# Minibinder variants against a predicted aconitase subunit

The target was predicted aconitase subunit 2 from Desulfoluna.

Target sequence: MNIKGHTIKDGCVEGEALVLTMPFSFLGDFDLTTGRINDLHDQAGASISGKILVFPSGRGSTTGALIGFYACLFKTGPLGMIVREAEPVIAITAVMNNIPMMDRLDIDPLAVIRTGDWVRLDASNRVVAVEKKMALREAG

Starting binder sequence: SNLTPEQRRYNAQFAKNLGIFLRMLIRIAESRGESPSQLEALLARLEADDGESLQEIVDDTDVVTEDILRRYPPEVFNRFMN

This is the structural model for those sequences.
């Protein structure tokens, strides 16, 4: 499945999707040293490290942008990000940390991507390619 | 206070990440021959905070981090993670 969208930060990466249904902040929603999401989020305990992170929007302050930079330095940050619509803080985080990112996809990414799907995020060409895990999706 | 258990846990994780961040900025300032005293004061406030002043500490930290963001290219930060 190929989905068009808008580029926030160019690049092409691929990996396993981790889908969050709540707004995400690098400052408050995960442990900077482990990359694991805290108890308050819908994927508590899951690691964002090396994942294509899919979530509705960012939240947080300018300090959140620098924490995201620090997460990349510890190698606990995401490989790429897909959101419904980026707000300035998460967009700055992606740009500063060279994390490929897209928003405003033609199909809502939270409706069609499930945790565990393999995703190729080609932000340079404005396309997201999704490989569905049929057995897991049908069992869900 | 009137914080929910969820807000307390969020604030605890927030404070932990902010402390790690402030300690890294202190090392960067020292490595550049710059005074870390403003950052050290923020870290001391954070470590002494019982959860009631966190937003004020965050607001003051945002002022400092925006200044650092404007002054330091990303490669400066990479030297202290290798």
């Amino acid at each position: 499945m190929n989905i068009k969208g808008h580029t926030i930060k160019d690049g092409c990466v691929e990996g396993e999707a981790l889908v969050l249904t709540m707004p995400f902040s690098f400052l408050g929603d995960f442990d900077l040293t482990t990359g694991r999401i805290n108890d308050l989020h819908d994927q508590a305990g899951a690691s964002i490290s090396g994942k294509i992170l899919v979530f509705p929007s960012g939240r947080g302050s300018t300090t959140g942008a620098l924490i995201g930079f620090y997460a990349c330095l510890f190698k606990t940050g995401p490989l790429g990000m897909i959101v419904r619509e980026a707000e300035p803080v998460i967009a700055i985080t992606a740009v500063m940390n060279n994390i490929p990112m897209m928003d405003r996809l033609d199909i809502d990414p939270l409706a069609v991507i499930r945790t565990g799907d393999w995703v190729r995020l080609d932000a340079s060409n404005r396309v997201v390619a999704v490989e569905k895990k049929m057995a897991l999706r049908e069992a869900g | 206070s009137n914080l929910t258990p969820e807000q307390r846990r969020y604030n605890a994780q927030f404070a932990k990440n902010l402390g790690i961040f402030l300690r890294m900025l202190i090392r960067i300032a020292e490595s550049r021959g710059e005074s870390p005293s403003q950052l050290e004061a923020l870290l001391a406030r954070l470590e002494a905070d019982d959860g009631e002043s966190l937003q004020e500490i965050v607001d003051d930290t945002d002022v400092v981090t925006e200044d650092i963001l404007r002054r330091y290219p990303p490669e400066v930060f990479n030297r202290f993670m290798n």

Every structure and binding outcome here was predicted from a model of the interface, not measured.

## 1. E6R/Y10F

In binder helix 1, Glu6 lay against target Leu40, and Tyr10 against target Gly28, Leu40 and Arg59. Swapped into the starting design, the first reference, E6R/Y10F impaired predicted binding. The variant could not be placed reliably on the target, so neither mutation could be singled out, and both were dropped.

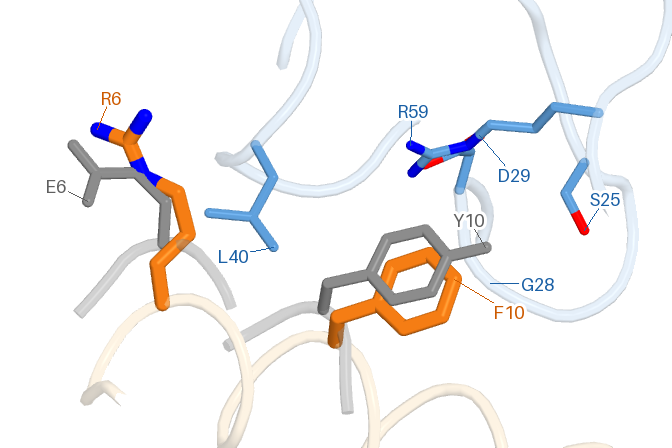
E6R/Y10F near target Gly28, Asp29, Leu40 and Arg59, with old side chains in gray, new ones in orange and target residues in blue. The close-ups each come from a single predicted structure, whose polar contacts are dashed; the text counts only contacts that most of the models share.

## 2. L25E

Binder Leu25, in helix 1, had no consistent contact with the target. For predicted binding, L25E was highly beneficial, and the variant became the reference. Glu25 hydrogen-bonded to target Tyr70 and the binder shifted, bringing its Phe21 against that tyrosine, Gln13 against target Asn38 and Thr61 against target Thr63. Binder Arg9 left target Leu40, and binder Tyr10 left target Arg59. The new hydrogen bond probably helped settle this pose.

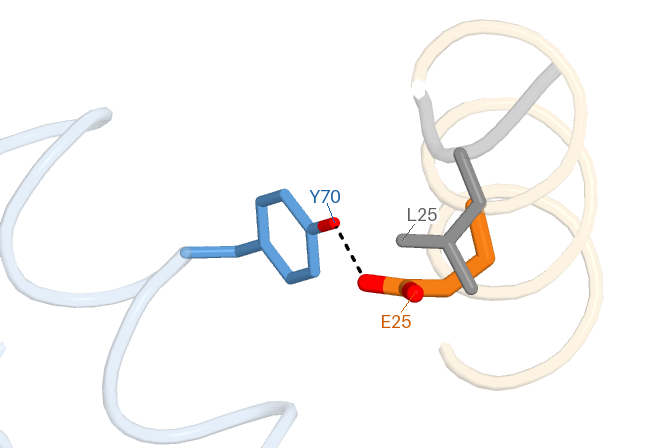
L25E beside target Tyr70.

## 3. L18P/Y72I

Binder Leu18, in helix 1, grazed target Thr63, while binder Tyr72, in helix 3, rested on target Met96. L18P/Y72I was predicted to leave the binder far less able to bind, and was discarded. No dependable pose emerged. Proline lacks the backbone NH that a helix relies on and may have disrupted helix 1, although this step did not separate the mutations.

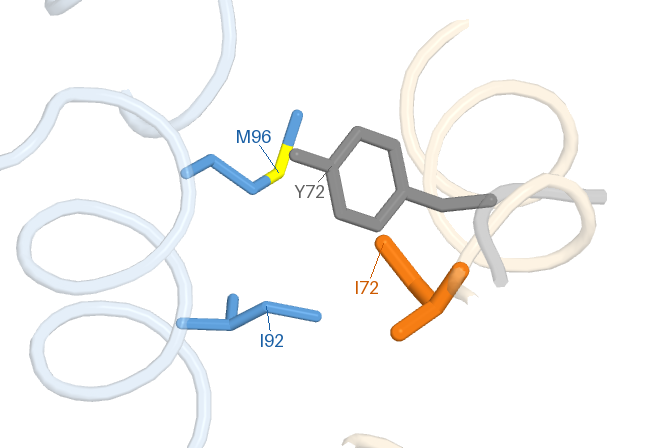
Y72I near target Ile92 and Met96, with the variant laid onto the earlier design's pose.

## 4. E25F

Binder Glu25 supplied the hydrogen bond to target Tyr70. With E25F, the complex was expected to be much less stable, so the glutamate stayed. The model gave no trustworthy placement. Phenylalanine cannot replace a carboxylate as a partner for the tyrosine hydroxyl, which likely explains the loss.

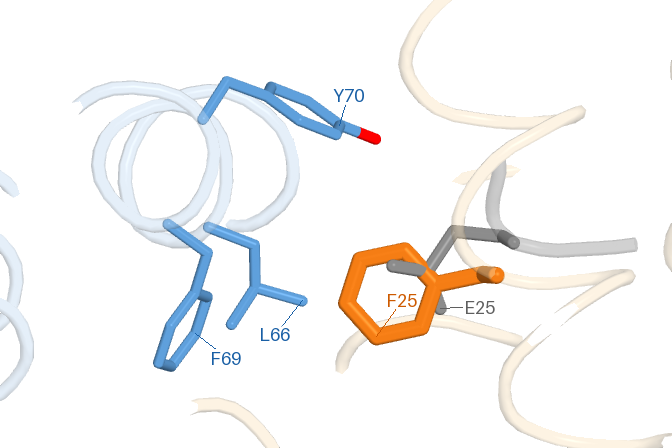
E25F with target Leu66, Phe69 and Tyr70.

## 5. I28V/F77Y

Binder Ile28, in helix 1, only brushed target Tyr70, as binder Phe77, in helix 4, did target Ile92. Predicted affinity following I28V/F77Y turned out higher, and both mutations were carried forward. The new side chains remained marginal, but binder Glu25 now lay against target Tyr70 as well as bonding to it. The smaller valine may have made room, though neither mutation was tested alone.

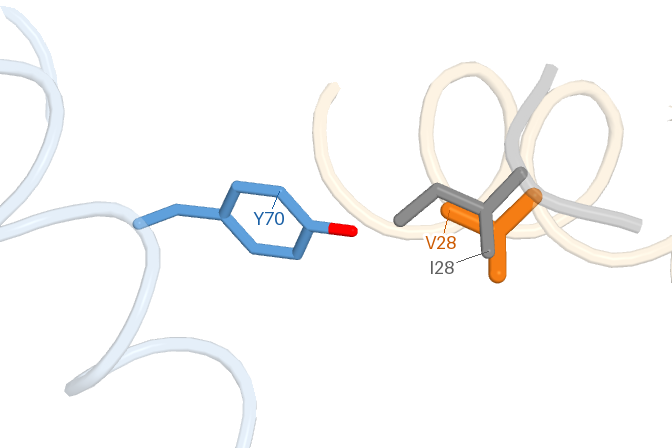
I28V beside target Tyr70.

## 6. D62Y

Binder Asp62, in helix 3, hydrogen-bonded to target Ser61 and Thr63, including the Thr63 backbone, and through its own backbone to target Thr62. Introduced into the reference, D62Y severely impaired modelled binding and was rejected. Tyr62 merely leaned on target Thr62, and binder Tyr10 lost its bonds to target Asp29 and Asn38. A compact carboxylate probably suits this cluster of hydroxyl and backbone donors far better than a bulky ring.

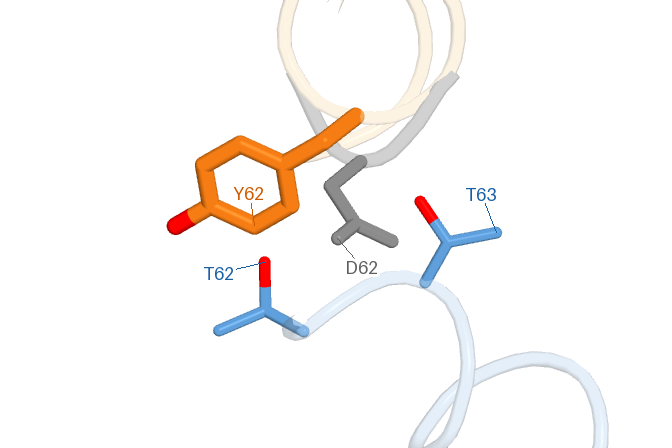
D62Y near target Thr62 and Thr63, with the old binder laid onto the new pose.

## 7. F21Y

Binder Phe21, in helix 1, sat among target Thr63, Leu66, Ile67 and Tyr70. For computed binding, F21Y was detrimental, and the reference stood. Tyr21 kept the same neighbours, but binder Thr61 left target Thr63, and binder Tyr10 and Thr65 lost hydrogen bonds to target Asn38 and Thr62, respectively. The added hydroxyl may have fitted poorly in this largely nonpolar patch.

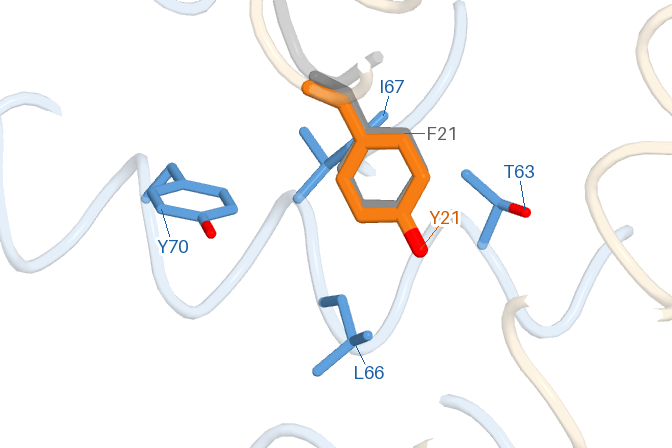
F21Y among target Thr63, Leu66, Ile67 and Tyr70.

## 8. F21G

This step removed the binder's Phe21 ring from the same patch. The F21G variant was predicted to be less able to bind and was not kept. Gly21 scarcely reached target Ile67 and Tyr70, and binder Tyr10 lost its bonds to target Asp29 and Asn38. Some packing appeared elsewhere, apparently too little to replace the ring. Glycine may also have loosened the helix.

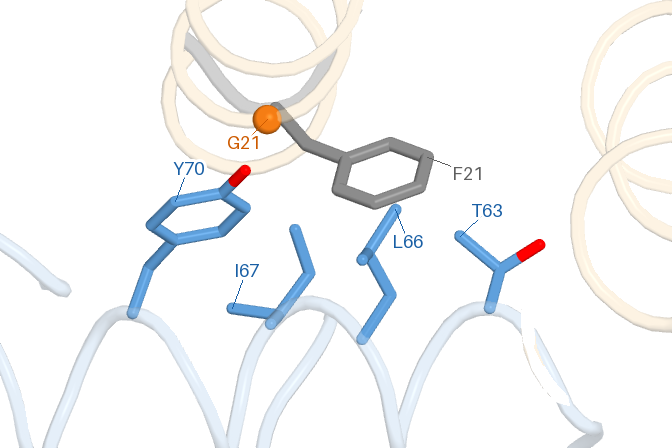
F21G with target Thr63, Leu66, Ile67 and Tyr70.

## 9. E66H/M81L

Binder Glu66, in helix 3, lightly touched target Thr62, and binder Met81, in helix 4, lay against target Pro88 and Ile92. Once the binder acquired E66H/M81L, the modelled complex was less stable, and the pair was dropped. His66 stayed peripheral, Leu81 made no lasting contact, and binder Phe80 left target Val95. The shorter, branched leucine may have lacked methionine's reach, though His66 could also have contributed.

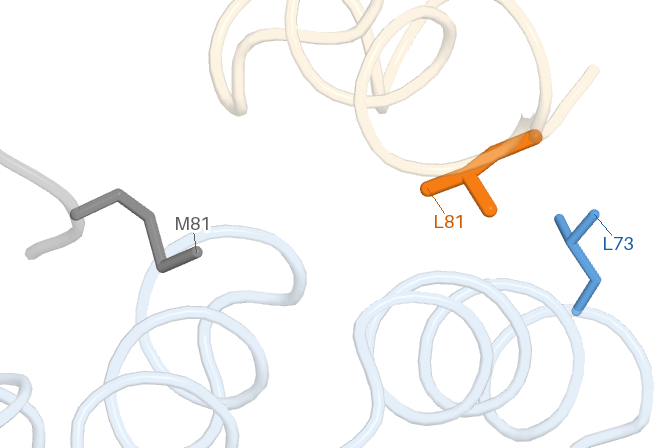
M81L and target Leu73, with the old binder laid onto the new pose.

## 10. F14R

Binder Phe14, in helix 1, covered target loop residues Leu27 and Gly28. Computed affinity after F14R was higher, making this variant the reference. Arg14 kept both contacts, while binder Tyr10 gained a hydrogen bond to target Arg59 and packing against target Asp29. Some contacts with target Asn38 and Leu40 disappeared. Arginine's aliphatic stem could plausibly stand in for the ring, with its charged tip suiting a loop that carries aspartates, although no salt bridge from it appeared.

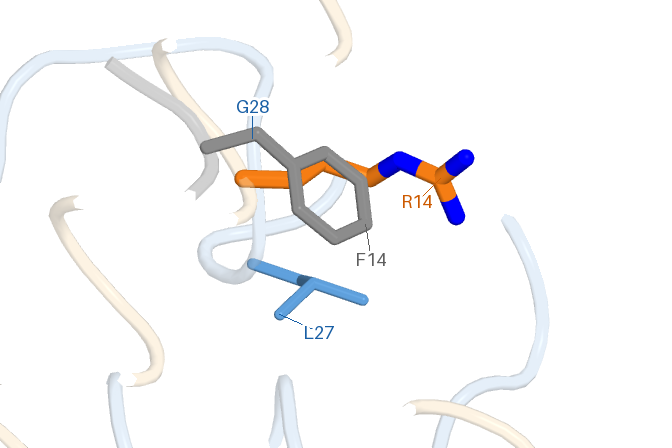
F14R beside target Leu27 and Gly28.

## 11. Y10L/I68V

Binder Tyr10 touched target Gly28, Asp29 and Leu40 and bonded to target Arg59, while binder Ile68, in helix 3, met target Leu66. Placed in the reference, Y10L/I68V weakened predicted binding and was set aside. Val68 still reached target Leu66, but Leu10 retained only target Leu40. Losing the tyrosine's ring and hydroxyl seemed the likelier cause, though it was not isolated.

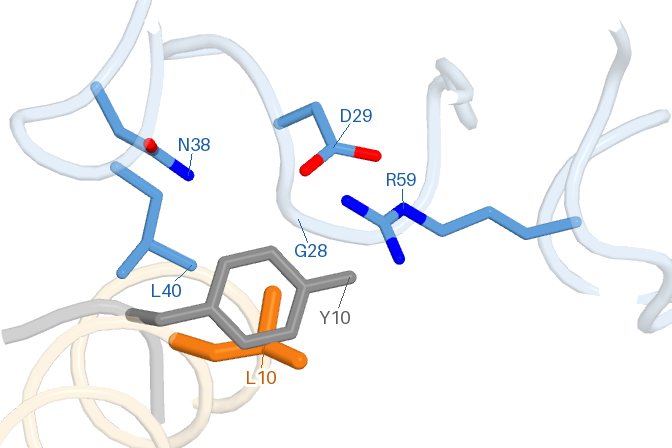
Y10L with target Gly28, Asp29, Asn38, Leu40 and Arg59.

## 12. M24F

Binder Met24, in helix 1, rested against target Tyr70. For predicted binding, M24F was roughly neutral, and the reference kept methionine. Phe24 touched target Phe74 as well as Tyr70. The position seemed to tolerate either hydrophobic side chain, with no evident benefit from the added contact.

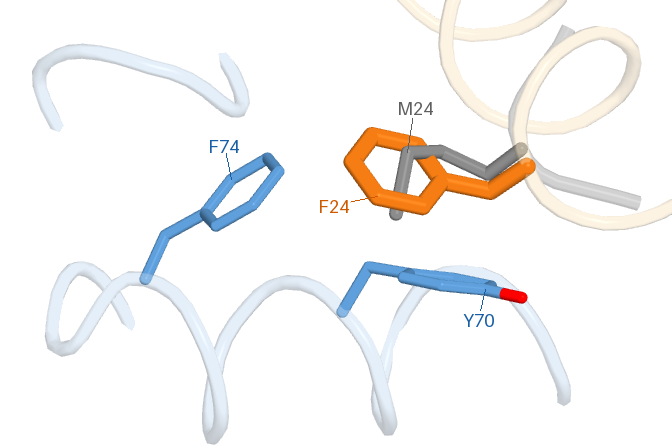
M24F beside target Tyr70 and Phe74.

## 13. P73R/Y77W

Binder Pro73, in the loop between helices 3 and 4, had no persistent target contact, and binder Tyr77 skimmed target Ile92. P73R/Y77W was expected to leave the binder better able to bind, and both mutations joined the reference. Arg73 took over from binder Tyr72 against target Met96, whereas Trp77 made no regular contact. The gain may have come from the loop contact or from changes within the binder, but the contacts did not settle which.

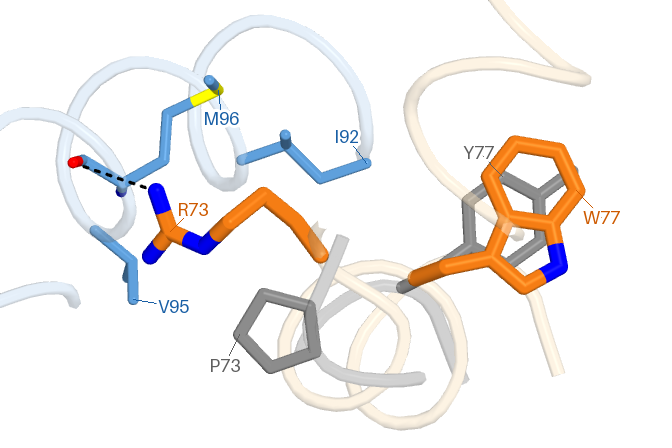
P73R/Y77W with target Ile92, Val95 and Met96.

## 14. R14M/F80D

Binder Arg14 lay over target Leu27 and Gly28, and binder Phe80, in helix 4, nestled against target Pro88, Ala91, Ile92 and Val95. With R14M/F80D, the complex was predicted to be less stable, so neither was retained. Met14 preserved the loop contacts, but Asp80 kept only target Ile92, and binder Arg79 lost its bond to the backbone of target Ile8. A short, charged side chain probably suited that hydrophobic surface poorly, although removing Arg14 may also have mattered.

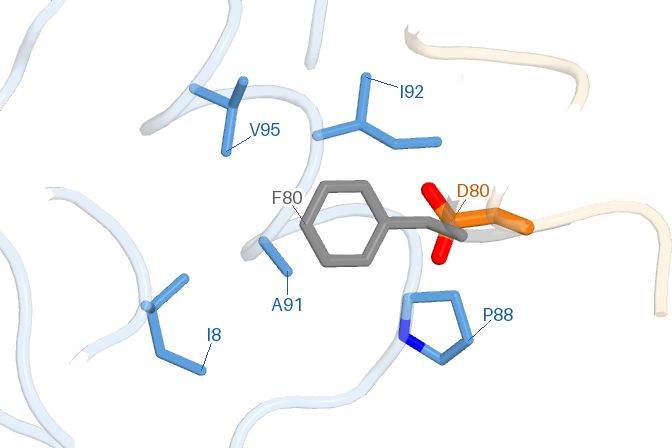
F80D with target Ile8, Pro88, Ala91, Ile92 and Val95.

## 15. E25L

This step returned binder Glu25, which both touched and hydrogen-bonded to target Tyr70, to leucine. Modelled affinity following E25L came out lower, and the reference was unchanged. Leu25 hardly met the tyrosine, and binder Asp62 lost some of its contacts with target Ser61 and Thr62. As in steps 2 and 4, the polar link appeared to support the wider interface.

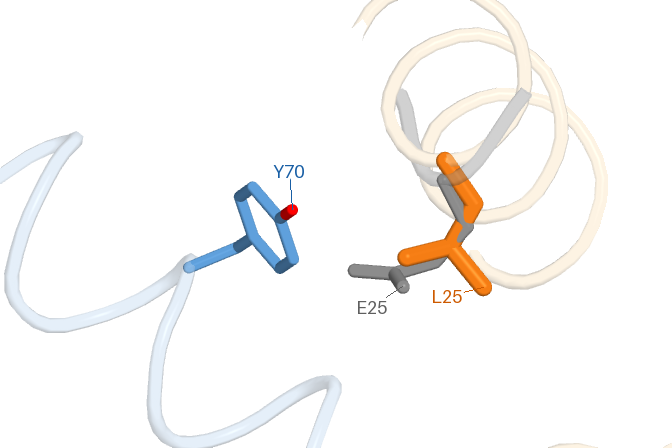
E25L beside target Tyr70.

## 16. L69Y

Binder Leu69, in helix 3, fitted against target Thr62, Leu66 and Met96. Swapped into the reference, L69Y impaired computed binding and was dropped. Tyr69 kept those neighbours, added target Ala65 and Ile92, and hydrogen-bonded to the target backbone at Thr62 and Leu66. These richer contacts did not explain the result; crowding by the larger ring was one possibility.

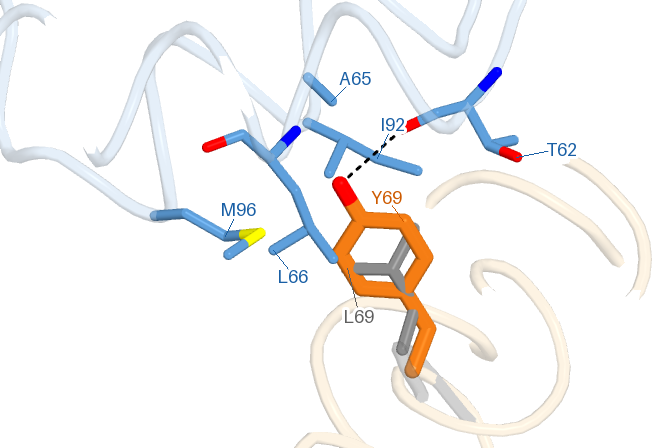
L69Y among target Thr62, Ala65, Leu66, Ile92 and Met96.

## 17. T65Q/L69F

Binder Thr65, in helix 3, hydrogen-bonded to target Thr62 and Thr63 and touched target Leu66, while binder Leu69 met target Thr62, Leu66 and Met96. For predicted binding, T65Q/L69F was detrimental, and the reference held. Gln65 still bonded to target Thr62 but lost Thr63, and Phe69 exchanged target Thr62 and Leu66 for Ile92. Binder Ile68 also left target Leu66. The larger side chains may together have unseated helix 3, despite a new bond from binder Glu66 to target Thr62.

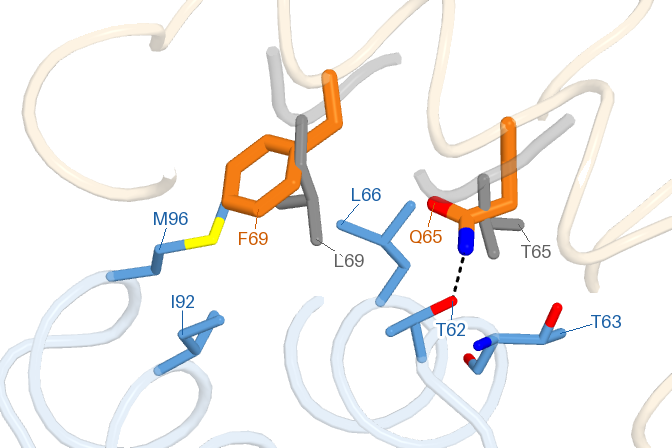
T65Q/L69F with target Thr62, Thr63, Leu66, Ile92 and Met96.

## The final design and what the predictions favored

The best design was the reference from step 13. It carried F14R/L25E/I28V/P73R/F77W relative to the start and was predicted to bind far better, with a confidently modelled interface.

Final binder sequence: SNLTPEQRRYNAQRAKNLGIFLRMEIRVAESRGESPSQLEALLARLEADDGESLQEIVDDTDVVTEDILRRYRPEVWNRFMN

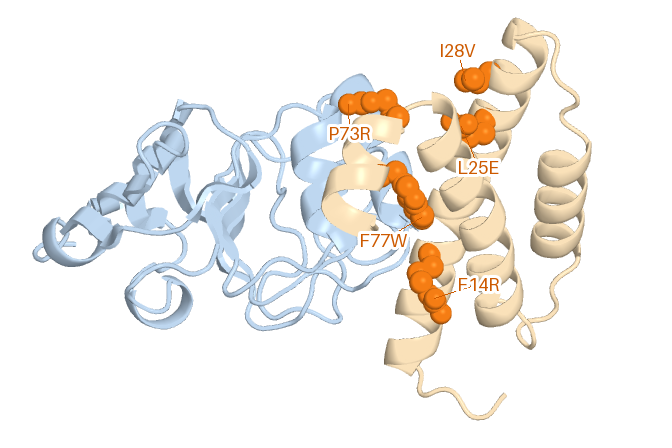
The whole final complex, with the target in pale blue, the binder in pale orange and side chains that differ from the start as orange spheres.

The predictions most strongly favored two carboxylates on the binder: Glu25 facing target Tyr70, and Asp62 facing target Ser61 to Thr63. Nearby, they preferred binder Phe21 against target Leu66, Ile67 and Tyr70, and binder Leu69 against target Leu66 and Met96. A small polar residue, binder Thr65, extended the hydrogen bonding around Asp62, though it was only changed as part of a pair.

Along the target's loops, the models preferred arginine to phenylalanine at binder position 14, and paired mutations suggested keeping Tyr10. Binder Asn17 bonded to the loop backbone, and binder Arg9 and Lys16 formed salt bridges with target Asp39 and Asp31, respectively, but these three were never varied. Against the target helix from Pro88 to Met96, paired mutations pointed to large hydrophobic residues, binder Phe80 and Met81, together with the combination of Arg73 and Trp77. Binder position 24 accepted methionine or phenylalanine.

On the binder, the predictions argued against hydrophobic residues at 25, tyrosine at 21, 62 or 69, and glycine at 21. Less directly, they also disfavored proline within helix 1 and aspartate at 80.